Q: A glutamate sits on a helix of the bacterial protein MrfJ, a charged spot in a largely hydrophobic site, and both chains of an antibody Fv reach toward it.

The target sequence is: METEYIYFCVGTRIKEKRKYLGLSIVRLAEDMGITQQQFNRYERGTSRISIHYLMYLAEMFHVPVDYFFDQE

The starting Fv is: VH: EVQLVQSGAEVKKPGSSVKVSCKASGGTFSNHYISWVRQAPGQGLEWMGGILPILGLINYAQKFQGRVTITADESTSTAYMELSSLRSEDTAVYYCARSGPFTLNLESWGQGTLVTVSS VL: NFMLTQPHSVSESPGKTVTISCTRSSGDIGITFVYWYQQRPGSAPTTVIYRNTERPSGVPDRFSGSIDSSSNSASLTISGLKTEDEADYYCQSYDFPASEDVFGGGTKLTVL

This is the structural model for those sequences.
Amino acid sequence: METEYIYFCVGTRIKEKRKYLGLSIVRLAEDMGITQQQFNRYERGTSRISIHYLMYLAEMFHVPVDYFFDQE
Amino acid sequence: EVQLVQSGAEVKKPGSSVKVSCKASGGTFSNHYISWVRQAPGQGLEWMGGILPILGLINYAQKFQGRVTITADESTSTAYMELSSLRSEDTAVYYCARSGPFTLNLESWGQGTLVTVSS
Amino acid sequence: NFMLTQPHSVSESPGKTVTISCTRSSGDIGITFVYWYQQRPGSAPTTVIYRNTERPSGVPDRFSGSIDSSSNSASLTISGLKTEDEADYYCQSYDFPASEDVFGGGTKLTVL
């Protein structure tokens, strides 16, 4: 699988779950110590999210990390 | 529940390499963060690197960049850590540790692998 | 890149309370989660606190965790000390920008 496609899928799943939970980009980005713009890049898959940020989001969303790789 | 079983103790000469295995049983493998942590005699825990097998994502501690290689084999549920150009100060117990499904907490730890580097 | 600093050792009598500090050198301790591990001699570490304050199943409620923003530190508090609590204790957190696990230096707890 191509790396760019994987990060696009991961970012899409982050956005879907964040919206489902009604969570704010402002608050999540603040908690992660990053800008809203950087968080948006993670959601669009235009920036490669690190293991630690991805696992942090799994923890915050209360989902296993493979949630971010599941196809709907 | 999940058990992490590591390869046996090794005695190595300076300048050589060691490859430690960490086999997971009793659960899923590729969707858990696996961290490699070492502990020199009488010293604290020192992070070496970690892997998330499902993405093939690997991070190395800056101190070990260029000397450590971390891999995973999903078909055998086994992670590997290889440390090259061994020195006497690399004498330590090497642990693998695995996160839980919902947290970065390192919930399960292998029994440790003693690597002794001596001439 | 930050460090987590712990006292090298602490000691206290059975039945008493001890607090082990974990001070973050730069950046806000409240931005990331702090985890605490207990390591008995000859054994691998085990978790006693995760996500700053949470106890895994099976960990007694006399173990508690807290965060103090004013000192930029986390604390592990063990009340009603028992001789079995004698161990090394490590705090651990994550450096998200650096993509690293960060461990404290460890604290040897002696129960006298």

How do they meet?

A: Numbering sequentially along each chain, that residue is target Glu59. It forms hydrogen bonds with VH Thr103, the VH Leu104 backbone and VL Tyr35, and a salt bridge with VL Arg51. CDR-H2 covers target Ile6, Ile51 and Phe69, while CDR-L3 lies against target His52, Tyr53 and Tyr56. All structures and outcomes here are model predictions, untested by experiment. Each trial starts from the best design so far, called the template.

Q: Trial 1 is VL F96L, in CDR-L3. What happens?

A: Predicted binding is improved, and this becomes the template. Leucine lies against target His52, Tyr53 and Tyr56 just as phenylalanine does. VH Leu104 and the VL Ser99 backbone now also reach target His52, and VL Tyr94 meets target Tyr56. The smaller side chain may let its neighbours settle closer.

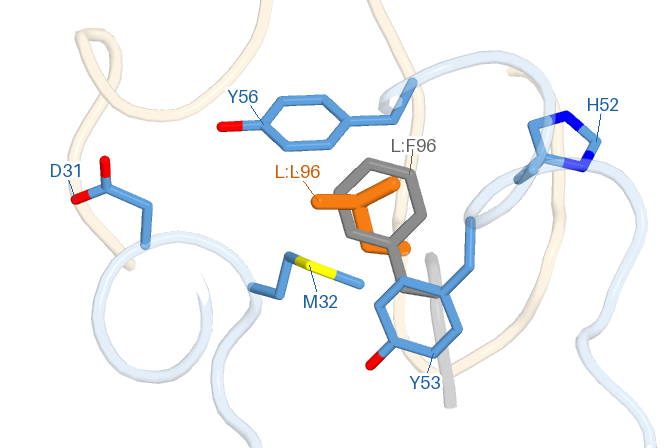
VL F96L, with the old side chain gray, the new one orange, and target Asp31, Met32, His52, Tyr53 and Tyr56 blue. In every panel, a dashed line is a polar contact in that particular model; the description keeps to bonds found in a majority of the models.

Q: Trial 2 pairs VH F102R with VH T103K in CDR-H3. How does it fare?

A: It underperforms in silico. VH Phe102 covers target His62, Val63 and Pro64, whereas arginine keeps only Val63. Lysine loses the threonine's hydrogen bond to target Glu59 and hardly reaches it, despite the opposite charge. Long, charged side chains seem a poor fit here, though either swap could be responsible.

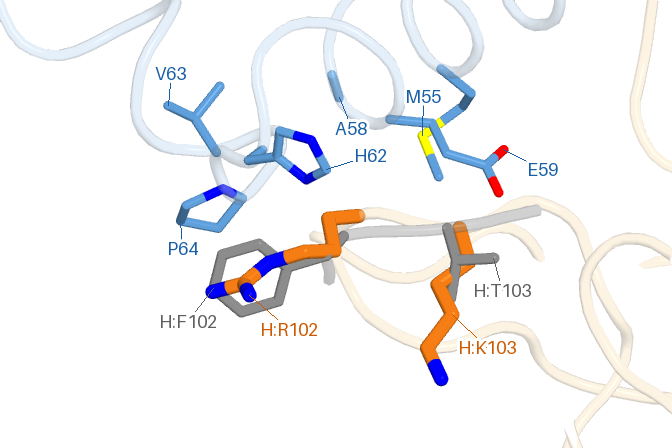
VH F102R and T103K beside target Met55, Glu59, His62, Val63 and Pro64.

Q: What about trial 3, VL I31T with VL Y35N in CDR-L1?

A: Predicted binding is reduced. Threonine only grazes target Asp31, where isoleucine rests against it. Asparagine, probably too short, loses the tyrosine's hydrogen bond to target Glu59, and the VH Leu104 backbone lets go of that glutamate too. The costs of the swaps cannot be separated.

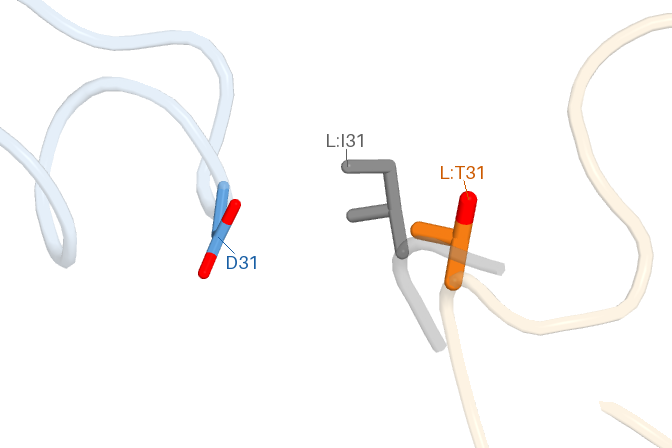
VL I31T beside target Asp31.

Q: Trial 4 adds a hydroxyl with VH F102Y. Does it matter?

A: Predicted binding is essentially unchanged, so the template stays. The ring slips off target His62 but still covers Val63 and Pro64, suggesting that either aromatic residue suits this target loop.

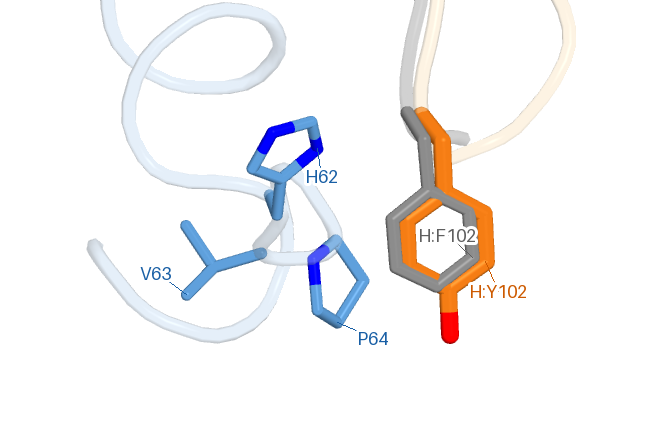
VH F102Y with target His62, Val63 and Pro64.

Q: Trial 5 makes VH L52W and VH I54E in CDR-H2. What follows?

A: The pair underperforms in silico. Tryptophan extends the leucine's contact with target Ile51 to Met55 and Val65, but glutamate gives up the isoleucine's contact with target Phe69. Some contacts with target Glu59 and Asp66 also disappear. A charge beside a hydrophobic ring, the added bulk, or both could explain the result.

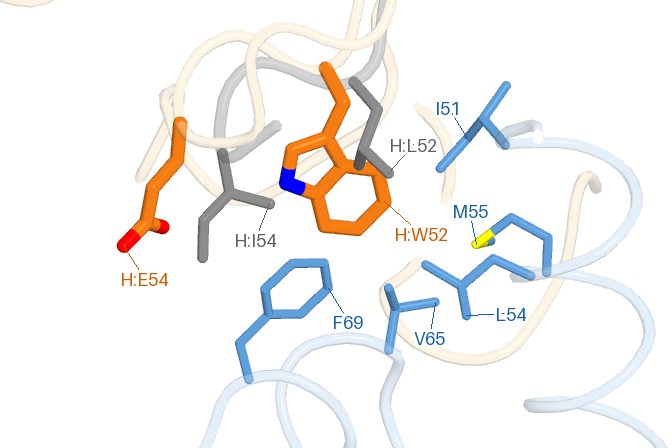
VH L52W and I54E among target Ile51, Leu54, Met55, Val65 and Phe69.

Q: And trial 6, VH F102Y with VL Y94S in CDR-L3?

A: It performs about the same in silico and is not kept. VH Tyr102 covers the same target residues as phenylalanine. VL Ser94 loses the ring's contact with target Tyr56 and only brushes His52, while VL Arg51 gains a hydrogen bond to target His62. The VL Tyr94 ring appears dispensable in this setting.

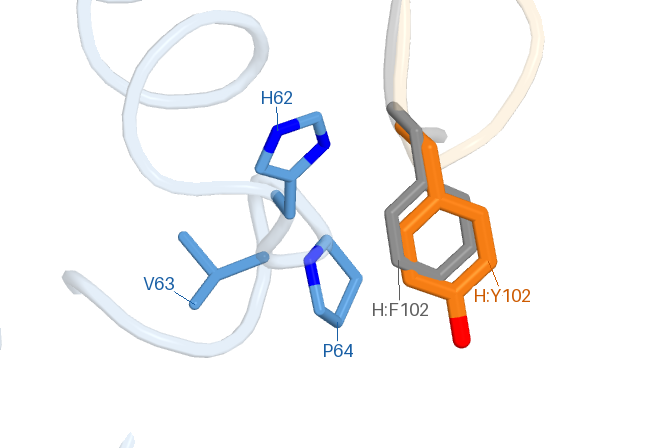
VH F102Y next to target His62, Val63 and Pro64.

Q: Trial 7 is VH Y33W, in CDR-H1. What is the result?

A: Predicted binding is sharply reduced. Tyrosine nestles against target Ile51, His52 and Met55, but with tryptophan the complex has no reliable predicted arrangement. The larger ring may simply not fit.

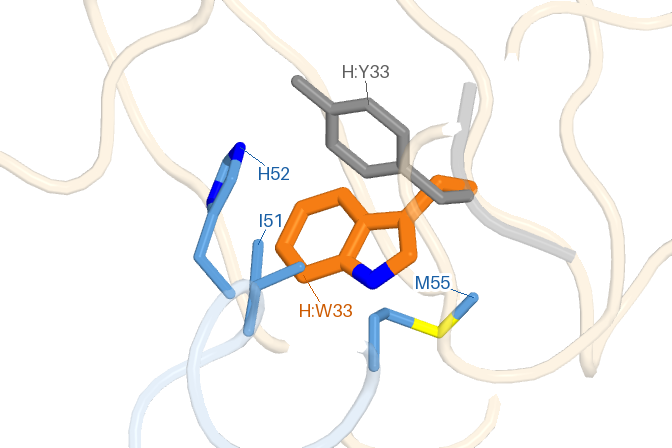
VH Y33W laid onto the template's pose, with target Ile51, His52 and Met55.

Q: What does VH I51V, in CDR-H2, do in trial 8?

A: It leaves predicted binding about unchanged, and the template stands. Either side chain makes only glancing contact with the target's own Ile51, so removing a methyl group probably alters little.

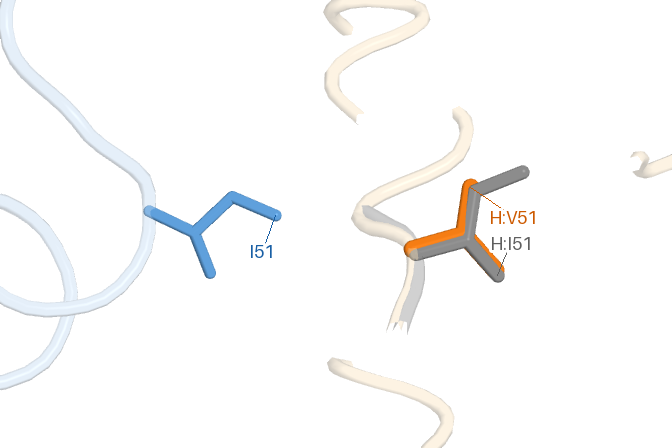
VH I51V near target Ile51.

Q: Trial 9 tries VL I31E. How does that compare?

A: It underperforms the template in silico. The isoleucine's contact with target Asp31 is gone, and glutamate merely skims target Tyr56. VL Ser99 also shifts its hydrogen bonding from target His52 to Ser50. Repulsion between the new glutamate and the aspartate is a plausible cause.

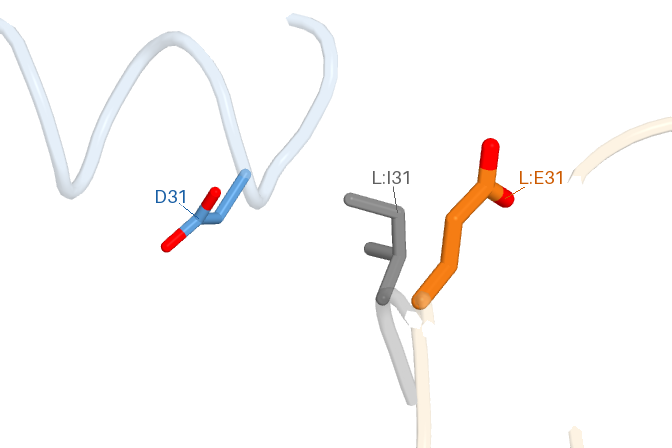
VL I31E with target Asp31.

Q: And VH L52R in trial 10?

A: Predicted binding is greatly reduced, and no dependable pose emerges. Leucine sits against target Ile51, so arginine would probably bury a charge in a hydrophobic patch.

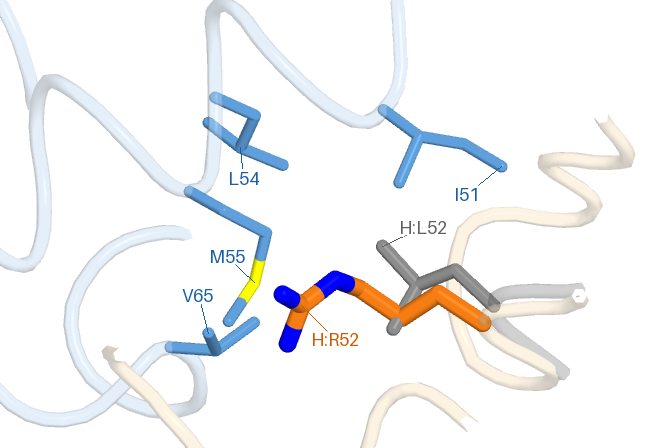
VH L52R laid onto the template's pose, with target Ile51, Leu54, Met55 and Val65.

Q: Trial 11 exchanges isomers, VL I31L and VL L96I. What comes of it?

A: Predicted binding is reduced. VL Leu31 has little contact left with target Asp31. VL Ile96 keeps target Tyr53 and Tyr56 but loses His52, as do hydrogen bonds from VL Ser99. Hydrophobicity is nearly constant, so branching seems to matter at one or both positions.

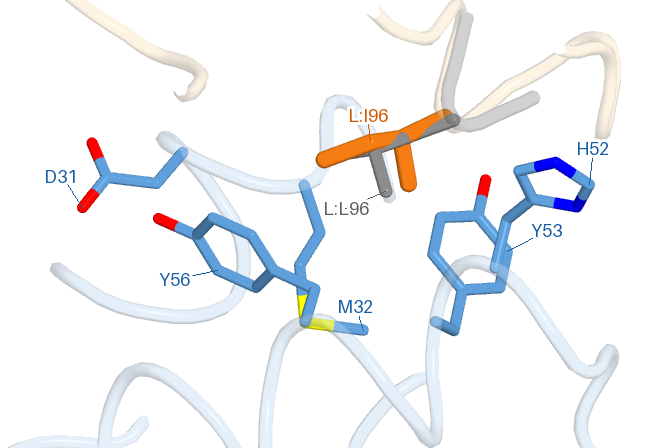
VL L96I among target Asp31, Met32, His52, Tyr53 and Tyr56.

Q: Trial 12 combines VH L57I in CDR-H2 with VH P101E in CDR-H3. Where does it land?

A: It is roughly level in silico, and neither swap is kept. VH Ile57 holds target Ile51 and trades Ser50 for Tyr7. VH Glu101 stays against target Pro64 but lacks the proline's backbone hydrogen bond with Val65, and contacts with target His52 thin out. The contacts do not explain why these losses cost so little.

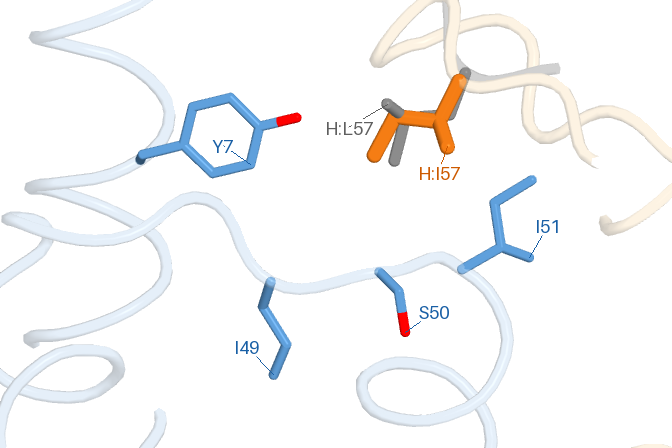
VH L57I beside target Tyr7, Ile49, Ser50 and Ile51.

Q: What about trial 13, VH T103S with VL I31K?

A: It outperforms the template in silico, and both swaps carry forward. Lysine keeps the isoleucine's contact with target Asp31 and adds a salt bridge to it, plus a backbone hydrogen bond to target Tyr56. Serine still touches target Glu59 without the threonine's hydrogen bond, and backbone bonding to that glutamate passes from VH Leu104 to VH Phe102. Charge pairing would fit the opposite result with VL Glu31, but neither swap is tested alone.

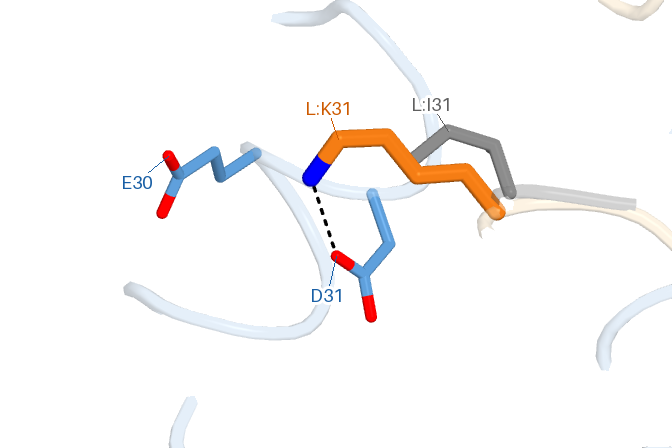
VL I31K with target Glu30 and Asp31.

Q: Trial 14 is VH P101Y with VL Y94E. How does it do?

A: Predicted binding is reduced. VH Tyr101 keeps target Pro64 but loses the backbone bond with Val65. VL Glu94 keeps target His52, loses Tyr56 and brings negative charge close to target Glu59, whose backbone bond with VH Phe102 disappears. Earlier swaps at both positions are tolerated, so repulsion is a reasonable suspect, though not an isolated one.

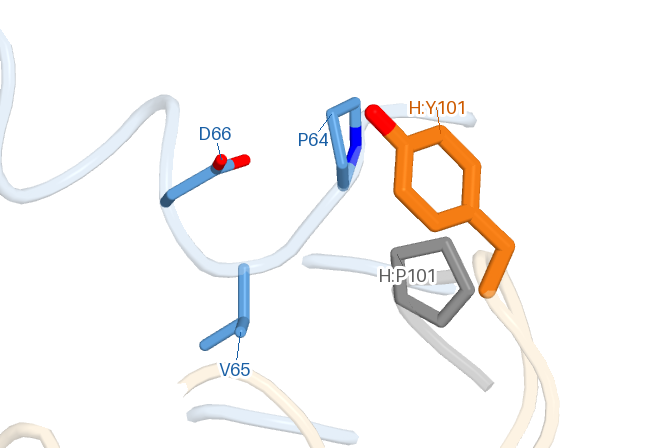
VH P101Y beside target Pro64, Val65 and Asp66.

Q: Trial 15 joins VH G50E in CDR-H2 to VL E100S in CDR-L3. What happens?

A: It underperforms by a wide margin in silico. In the template, VH Gly50 only grazes target Ile51, and VL Glu100 only grazes target His52. The variant cannot be placed reliably, so there are no new contacts to interpret.

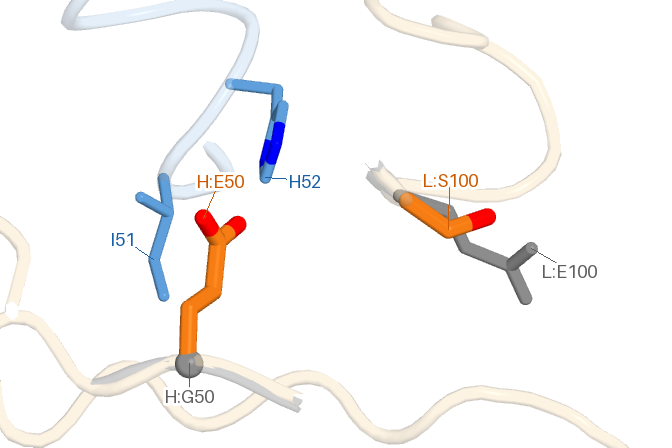
VH G50E and VL E100S laid onto the template's pose, with target Ile51 and His52.

Q: And trial 16, VH L57N with VH S99N in CDR-H3?

A: Predicted binding is strongly reduced. VH Asn57 keeps target Ile51 but loses Ser50, and VH Asn99 loses the serine's faint contact with target Met55. Hydrogen bonds to target Tyr56, Glu59 and His62 vanish elsewhere, suggesting that one or both amides shift the wider interface.

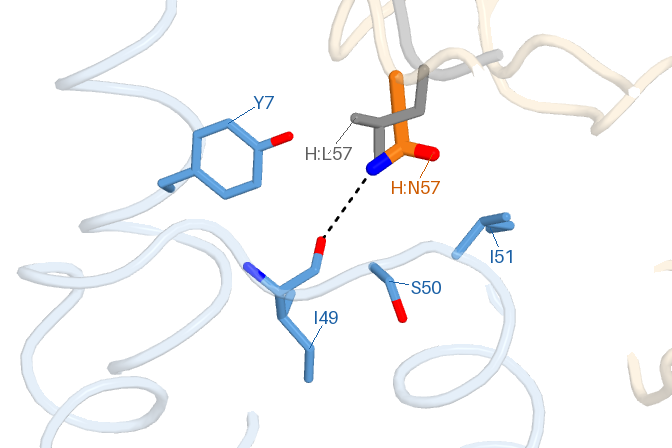
VH L57N near target Tyr7, Ile49, Ser50 and Ile51.

Q: Trial 17 takes VH G50E alone. What does it show?

A: Predicted binding is again greatly reduced, with no trustworthy pose. This swap is therefore enough to account for trial 15. Glycine has no side chain, and the space near target Ile51 probably cannot house a long, charged one.

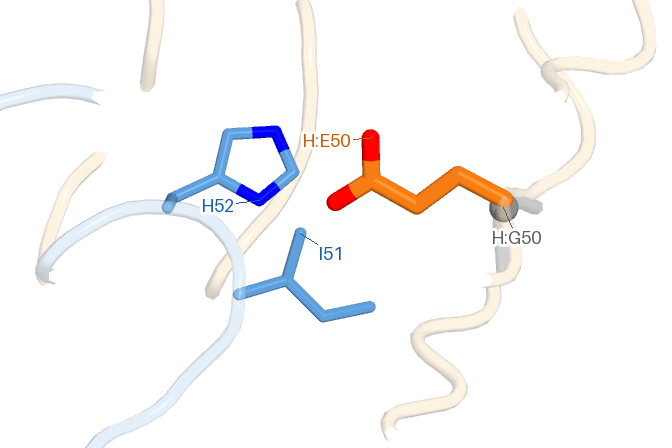
VH G50E laid onto the template's pose, with target Ile51.

Q: Trial 18 pairs VH Y33V with VH F102Y. How does it compare?

A: It outperforms the template in silico and replaces it. Valine keeps target Ile51 and trades His52 for Met55, while VH Trp47 in the framework and the VL Asp101 backbone pick up target His52. VH Tyr102 retains the phenylalanine's contacts. The VL Lys31 salt bridge and some VL Ser99 hydrogen bonds are lost. Since VH F102Y alone is neutral on an earlier template, the compact valine is the likelier contributor.

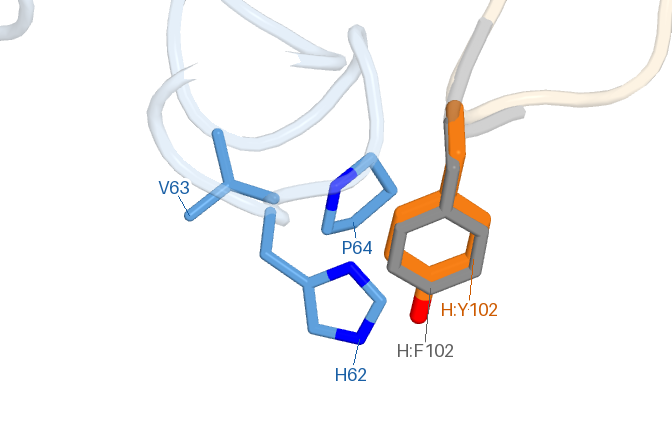
VH F102Y against target His62, Val63 and Pro64.

Q: Which design is best overall?

A: The trial 18 design, carrying VH Y33V, F102Y and T103S with VL I31K and F96L. It far outperforms the start in silico, and its interface is predicted with confidence.

Its sequence is: VH: EVQLVQSGAEVKKPGSSVKVSCKASGGTFSNHVISWVRQAPGQGLEWMGGILPILGLINYAQKFQGRVTITADESTSTAYMELSSLRSEDTAVYYCARSGPYSLNLESWGQGTLVTVSS VL: NFMLTQPHSVSESPGKTVTISCTRSSGDIGKTFVYWYQQRPGSAPTTVIYRNTERPSGVPDRFSGSIDSSSNSASLTISGLKTEDEADYYCQSYDLPASEDVFGGGTKLTVL

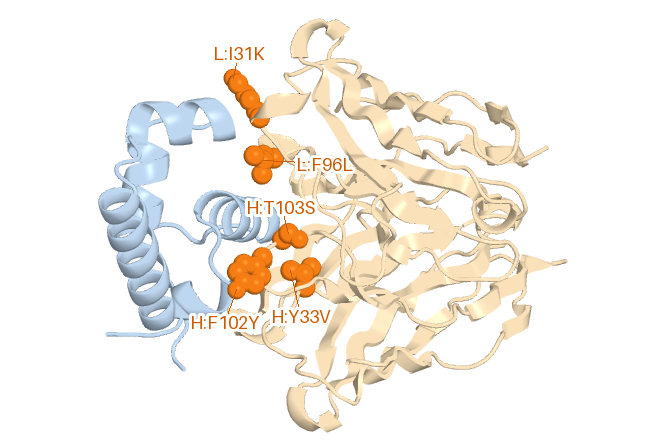
The whole final complex, with the target pale blue, the binder pale orange and side chains that differ from the start as orange spheres.

Q: So what does this target want from a binder?

A: The predictions favor aliphatic side chains over target Ile6, Ile51, Met55 and Phe69, supplied by VH Val33, Leu52, Ile54, Leu55 and Leu57, with VH Gly50 apparently leaving room. They also favor an aromatic ring at VH 102, along target His62 to Pro64.

Around target Glu59, the preferred design has hydrogen-bond donors at VL Tyr35 and Arg51 and a small hydroxyl residue at VH 103. Leucine at VL 96 suits target His52, Tyr53 and Tyr56, with VL Ser99 and Asp101 bonding to the histidine. Lysine at VL 31 faces target Asp31, although its salt bridge does not persist.

The clearest things to avoid, by prediction, are tryptophan at VH 33, glutamate at VH 50 and arginine at VH 52, all of which put bulk or charge beside target Ile51. Glutamate at VL 31 is also disfavored. With less certainty, because the swaps come in pairs, so are glutamate at VH 54 or VL 94, asparagine at VH 57, VH 99 or VL 35, and long basic side chains at VH 102 and 103.